The binder covers a face of an SRPBCC family protein from Mycobacteriaceae that is built mostly of β-strands, with small and aliphatic side chains lying among polar and charged ones. All structures and binding effects described here are computed predictions, not experimental findings.

Target sequence: MILFERSFAYTPTLIWQVMVDPDLWSLQTNGFRPEVGCQYRITHPAIMGTRLLGTGDCTVVAADPGRLLAVEFVGAVREGDPARWTISHGLAATDGGTTVLTTHLDGVDIHDQSERVLLRIVTDSTARSLHLLNERLHTRH

Starting nanobody (VHH): QVQLQESGGGLVQAGGSLRLSCAASGSISGAKYMGWYRQAPGKQREFVAISLNGAIGYAGSVKGRFTISRDNAKNTVYLQMNSLEPEDTAVYYCNVLLGREYYWGQGTQVTVSA

Numbering is sequential along each chain and follows no antibody scheme.

In the starting model, the binder's CDR2 lies across the strands: Ile50 meets target Leu68, Leu52 meets Ser88, Thr102 and His104, and Asn53 hydrogen-bonds to Glu5 and Thr102. CDR1 and CDR3 cover the target's N-terminus and His104. In the framework, Tyr37 and Arg45 engage target Asp106, and Phe47 rests on target Val61 and Ala62. Each variant alters the binder and is compared with the best design so far.

## Variant 1: positions 55 and 102

The pair p.Ala55Arg/p.Tyr102Phe is expected to hurt greatly. In CDR2, Ala55 sits against target Gly90 and Leu91, where arginine may be too long. In CDR3, Tyr102 hydrogen-bonds to target His104 and the Met1 backbone, and phenylalanine lacks its hydroxyl. The variant cannot be placed reliably on the target, and either change could be responsible.

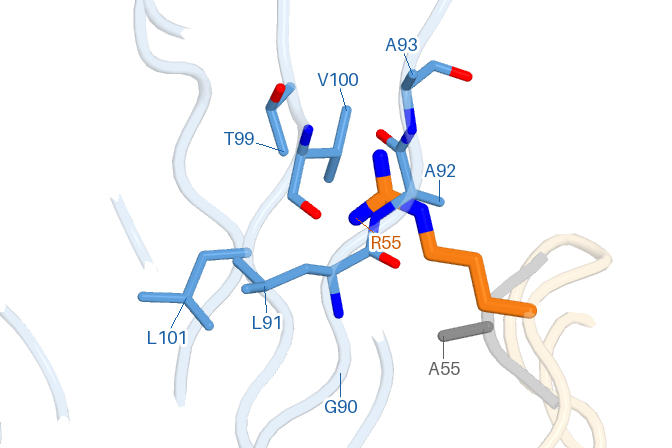
The p.Ala55Arg change is overlaid on the earlier pose near target Gly90, Leu91 and Ala92, with the old side chain gray, the new one orange and target residues blue. In every panel, a dashed line is a polar contact in that particular model; only those that persist from model to model count as bonds in the text.

## Variant 2: positions 34 and 55

Combining p.Met34Val/p.Ala55Arg is expected to hurt badly. Met34 in CDR1 has no lasting target contact, so valine might act through the nanobody's own packing. No dependable binding arrangement emerges. Arginine at 55 is again a suspect, but it is never tested alone.

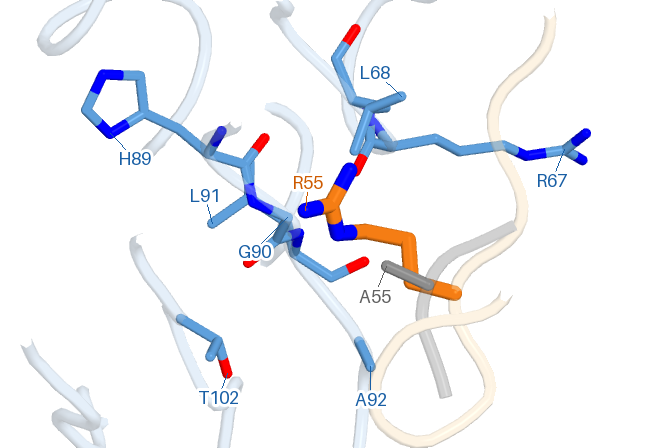
The p.Ala55Arg change is overlaid on the earlier pose beside target Arg67, Leu68, Gly90 and Leu91.

## Variant 3: positions 54 and 102

Together, p.Gly54Ile/p.Tyr102Lys are expected to hurt severely. Binder Gly54 only grazes target Ala92, and a branched residue may restrict the CDR2 backbone. Lysine removes the ring that lies against target Met1 and His104. The binder's placement becomes uncertain, and the two effects cannot be separated.

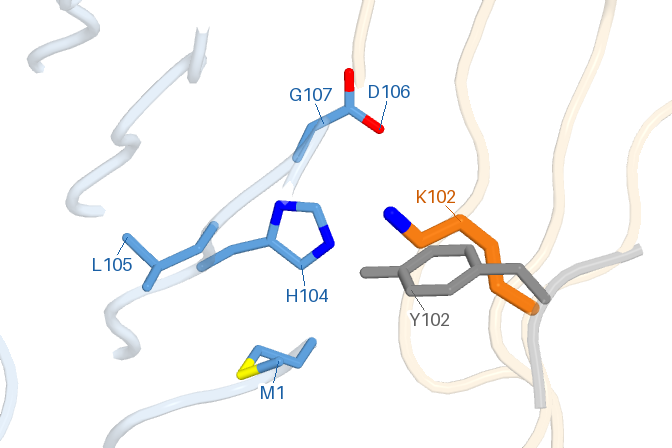
The p.Tyr102Lys change appears on the earlier pose near target Met1, His104 and Asp106.

## Variant 4: position 57

On its own, p.Gly57Leu is expected to hurt greatly. This CDR2 glycine lightly brushes target Leu68, and with leucine the model finds no convincing fit. The site may lack room for a side chain, or the backbone may need glycine's flexibility.

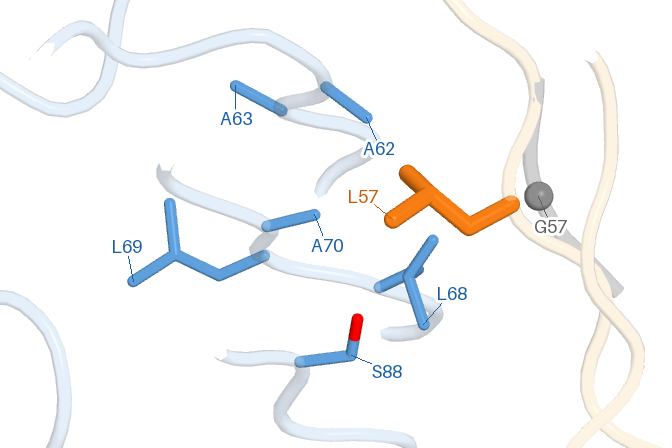
The p.Gly57Leu change is superimposed on the earlier pose by target Ala62, Leu68 and Ala70.

## Variant 5: positions 33 and 102

The changes p.Tyr33Phe/p.Tyr102Ala are expected to hurt by a wide margin. Both binder tyrosines lean on target His104. Position 33 in CDR1 loses only its hydroxyl, while 102 loses ring and hydroxyl alike. The latter is the larger chemical loss, but the resulting complex is too uncertain to show which matters.

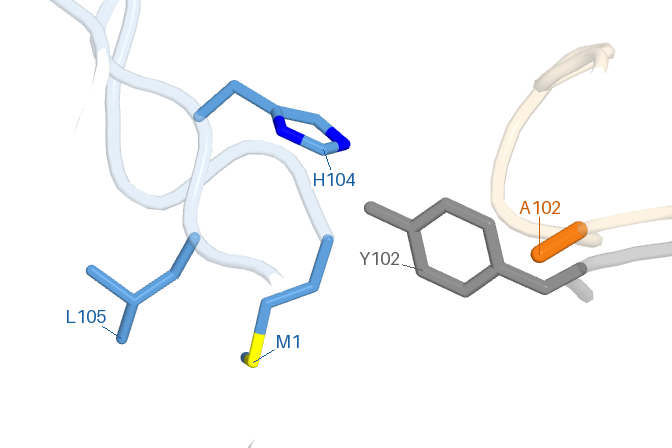
The p.Tyr102Ala change is shown with target Met1, His104 and Leu105.

## Variant 6: positions 32 and 57

Introducing p.Lys32Thr/p.Gly57Ser is expected to hurt badly. Lys32 in CDR1 touches target Ile2 and forms a salt bridge with Glu5, which a short, neutral threonine cannot reproduce. Serine also replaces the glycine at 57. Either could explain why the binder has no clear placement.

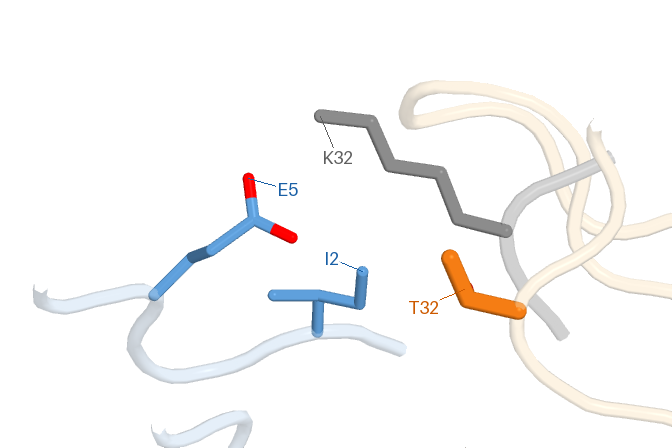
The p.Lys32Thr change is shown beside target Ile2 and Glu5.

## Variant 7: position 32

The single change p.Lys32Phe is expected to hurt severely. Phenylalanine could in principle cover target Ile2, but it offers no charge to Glu5, and no trustworthy complex results. Lysine's charge or flexibility probably matters in the starting design, which remains the best design so far.

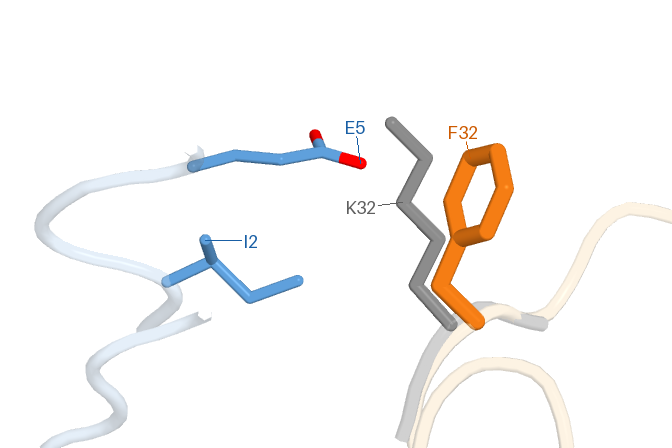
The p.Lys32Phe change is overlaid on the earlier pose next to target Ile2 and Glu5.

## Variant 8: position 50

The change p.Ile50Leu is expected to help, and it is carried forward. Isoleucine rests against target Leu68, whereas leucine, branching one carbon farther out, lightly touches Leu68, Ala70, Thr86 and Ser88.

The whole binder shifts. Its framework Gln44 gains contact with target Asp81 and hydrogen bonds to Arg84 and the Pro82 backbone. In exchange, binder Lys32 leaves target Ile2, Phe47 leaves Ala62, and Arg45 loses its salt bridge to Asp106. Since leucine's own contacts are light, the benefit may come from this repositioning.

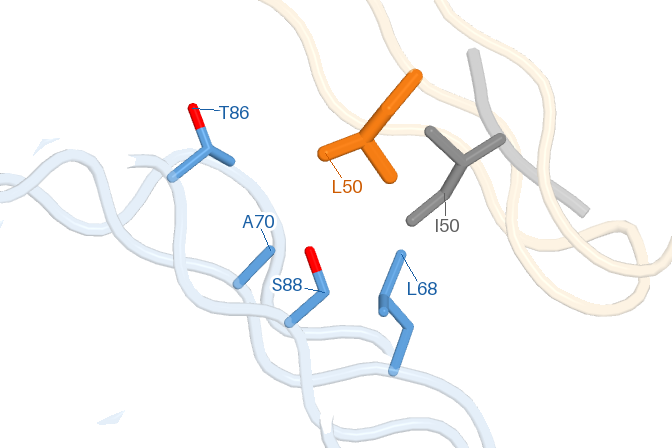
The p.Ile50Leu change is shown among target Leu68, Ala70, Thr86 and Ser88.

## Variant 9: positions 33 and 55

Added to the Leu50 design, p.Tyr33Gln/p.Ala55Gly is expected to hurt greatly. Glutamine keeps the contact with target His104 but loses the hydrogen bond that Tyr33 now makes to Asp106. Binder Ala55 lies against target Arg67 and Leu68 after the shift, while glycine holds no steady contact. Both losses plausibly contribute.

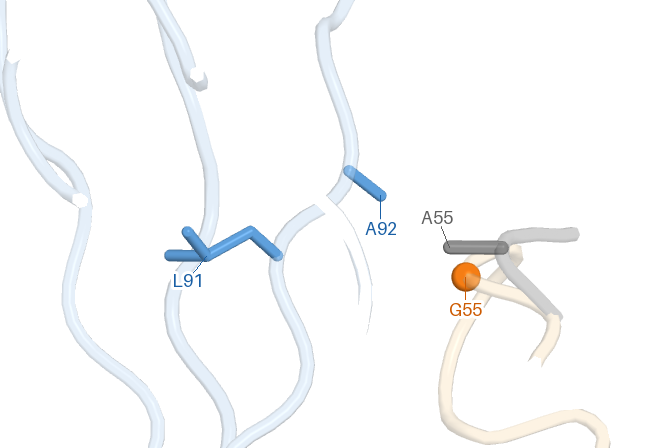
The p.Ala55Gly change is shown near target Leu91 and Ala92, with the old binder overlaid on the new pose.

## Variant 10: positions 57 and 59

The combination p.Gly57Asp/p.Ala59Phe is expected to hurt severely. Binder Gly57 skims target Val61, Ala62 and Leu68, and Ala59 skims Val61 and Glu72. Aspartate brings charge to a nonpolar patch, and phenylalanine may crowd the surface. Both explanations are tentative because the variant has no reliable docked position.

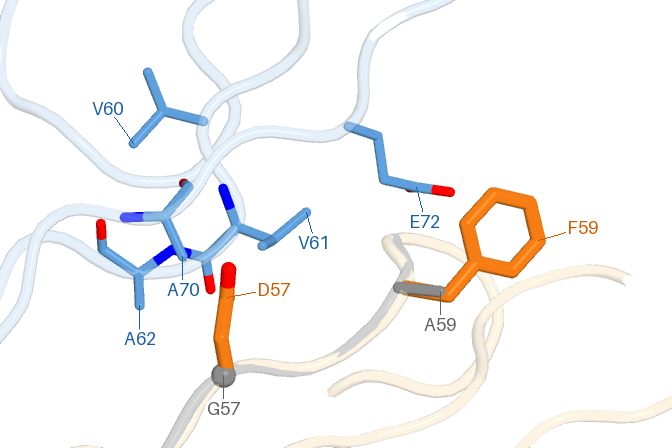
The changes p.Gly57Asp/p.Ala59Phe appear on the earlier pose near target Val61, Ala62 and Glu72.

## Variant 11: position 99

In CDR3, p.Gly99Arg is expected to hurt. Glycine makes a glancing contact with target Ile2, and arginine finds no lasting partner. That small loss does not clearly explain the result; an altered loop shape is one possibility.

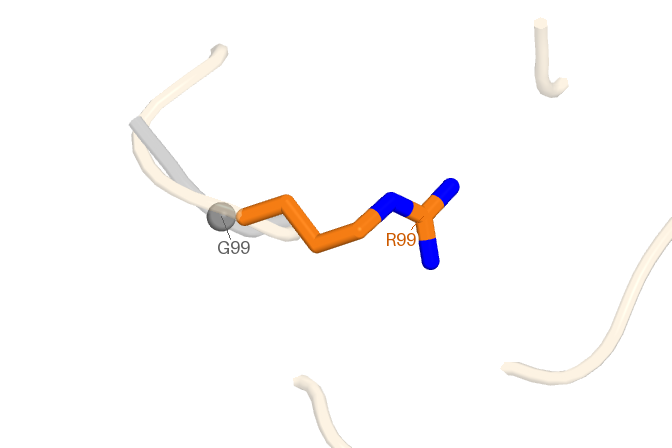
The p.Gly99Arg change is shown with no target residue close enough to draw.

## Variant 12: positions 52 and 53

Together, p.Leu52Phe/p.Asn53Asp are expected to help, and both join Leu50 in the best design so far. Phenylalanine keeps leucine's contacts with target Leu68, Gly90 and His104 and adds Leu91. A broad ring may suit the space over Gly90, which has no side chain.

Binder Asn53 only brushes target Arg67 and Gly90 to Ala92, whereas Asp53 makes a backbone hydrogen bond to Arg67, whose positive charge may also suit it. Elsewhere, binder Lys32 gains contact with target Ala92 and Arg100 with Ile2, while the hydrogen bonds from binder Gln44 to Arg84 and Gly54 to Arg67 disappear. Neither change can be credited alone.

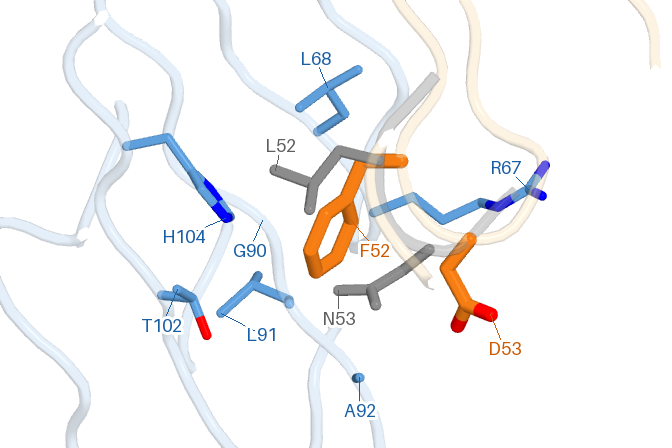
The changes p.Leu52Phe/p.Asn53Asp are shown with target Arg67, Leu68, Gly90, Leu91 and His104.

## Variant 13: position 57

The change p.Gly57Ala is expected to hurt greatly. Alanine settles against target Val61 and Ala62, which glycine only grazes, so the contacts alone do not explain the setback. As with leucine here, tight spacing or a backbone shape that favors glycine could be the cause.

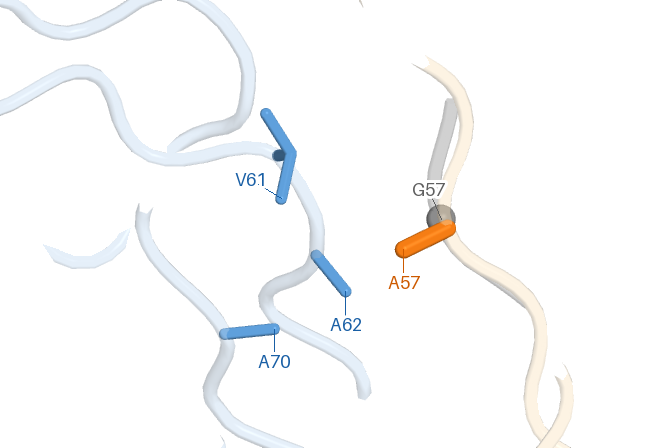
The p.Gly57Ala change is shown beside target Val61, Ala62 and Ala70.

## Variant 14: positions 52 and 57

Pairing p.Phe52Gly/p.Gly57Ser is expected to hurt badly. Glycine at 52 removes the ring spanning target Leu68, Gly90, Leu91 and His104, and the binder's position becomes unclear. Since even alanine is disfavored at 57, this variant does not reveal what the ring itself is worth.

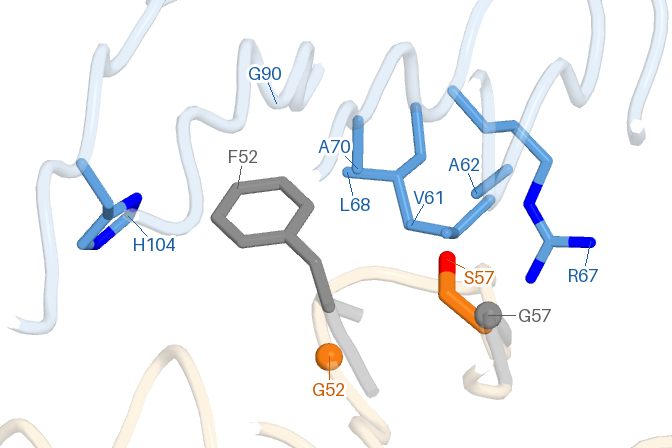
The changes p.Phe52Gly/p.Gly57Ser are overlaid on the earlier pose near target Val61, Leu68, Gly90 and His104.

## Variant 15: positions 33 and 102

The changes p.Tyr33Gly/p.Tyr102Trp are expected to hurt severely. Glycine strips away the side chain that meets target His104 and hydrogen-bonds to Asp106. Tryptophan remains aromatic but may be too large for Tyr102's place against target Met1 and His104. With no dependable complex, the cause stays unresolved.

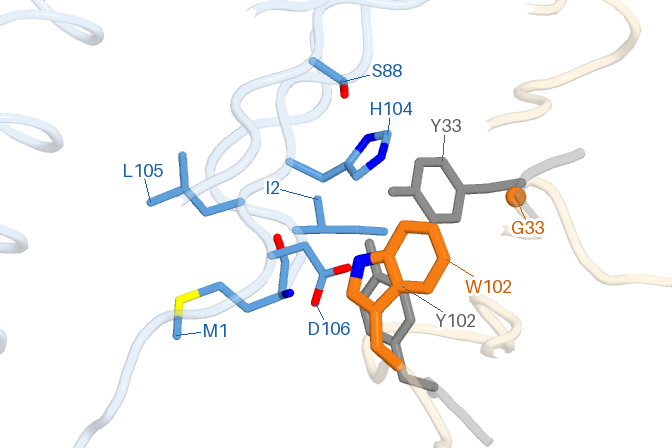
The changes p.Tyr33Gly/p.Tyr102Trp are shown with target Met1, Ile2, His104 and Asp106.

## The resulting design and what the target favors

The best design overall is variant 12, carrying p.Ile50Leu/p.Leu52Phe/p.Asn53Asp. It is predicted to improve on the starting design, and its interface is modelled with confidence.

Final sequence: QVQLQESGGGLVQAGGSLRLSCAASGSISGAKYMGWYRQAPGKQREFVALSFDGAIGYAGSVKGRFTISRDNAKNTVYLQMNSLEPEDTAVYYCNVLLGREYYWGQGTQVTVSA

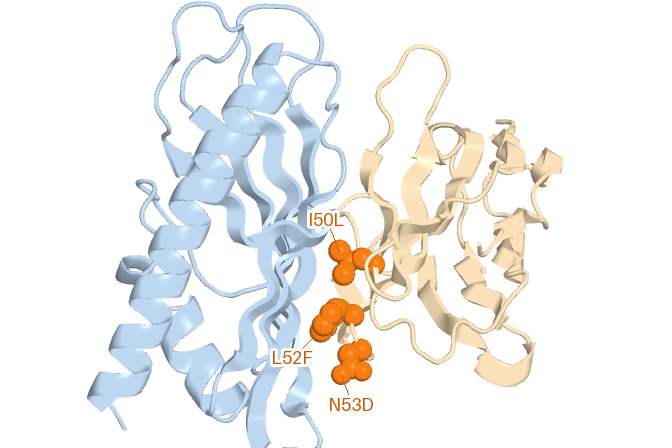
The final complex shows the target in pale blue and the binder in pale orange, with the side chains of p.Ile50Leu/p.Leu52Phe/p.Asn53Asp as orange spheres.

The predictions favor a nonpolar CDR2 surface around target Leu68, supplied by Leu50, Phe52 and the small Ala55. The aromatic ring at 52 is favored in combination with Asp53 beside target Arg67. Binder Tyr33, Leu97 and Tyr102 gather around target His104, while Tyr33 and Tyr37 hydrogen-bond to Asp106.

Several untested binder positions also carry the modelled interface. Phe47 covers target Val61 and Thr86, Gln44 reaches the loop at Asp81 and Pro82, and Arg100 supplies the positive partner for Glu5.

The clearest thing to avoid is a side chain at binder position 57, where alanine and leucine are each strongly disfavored alone. The predictions also argue against arginine at 99 and, at least in the starting pose, phenylalanine at 32. Replacements of Tyr33, Ala55 and Tyr102 all fare poorly, though only ever in paired changes, so the predictions more tentatively favor keeping both tyrosines and the alanine.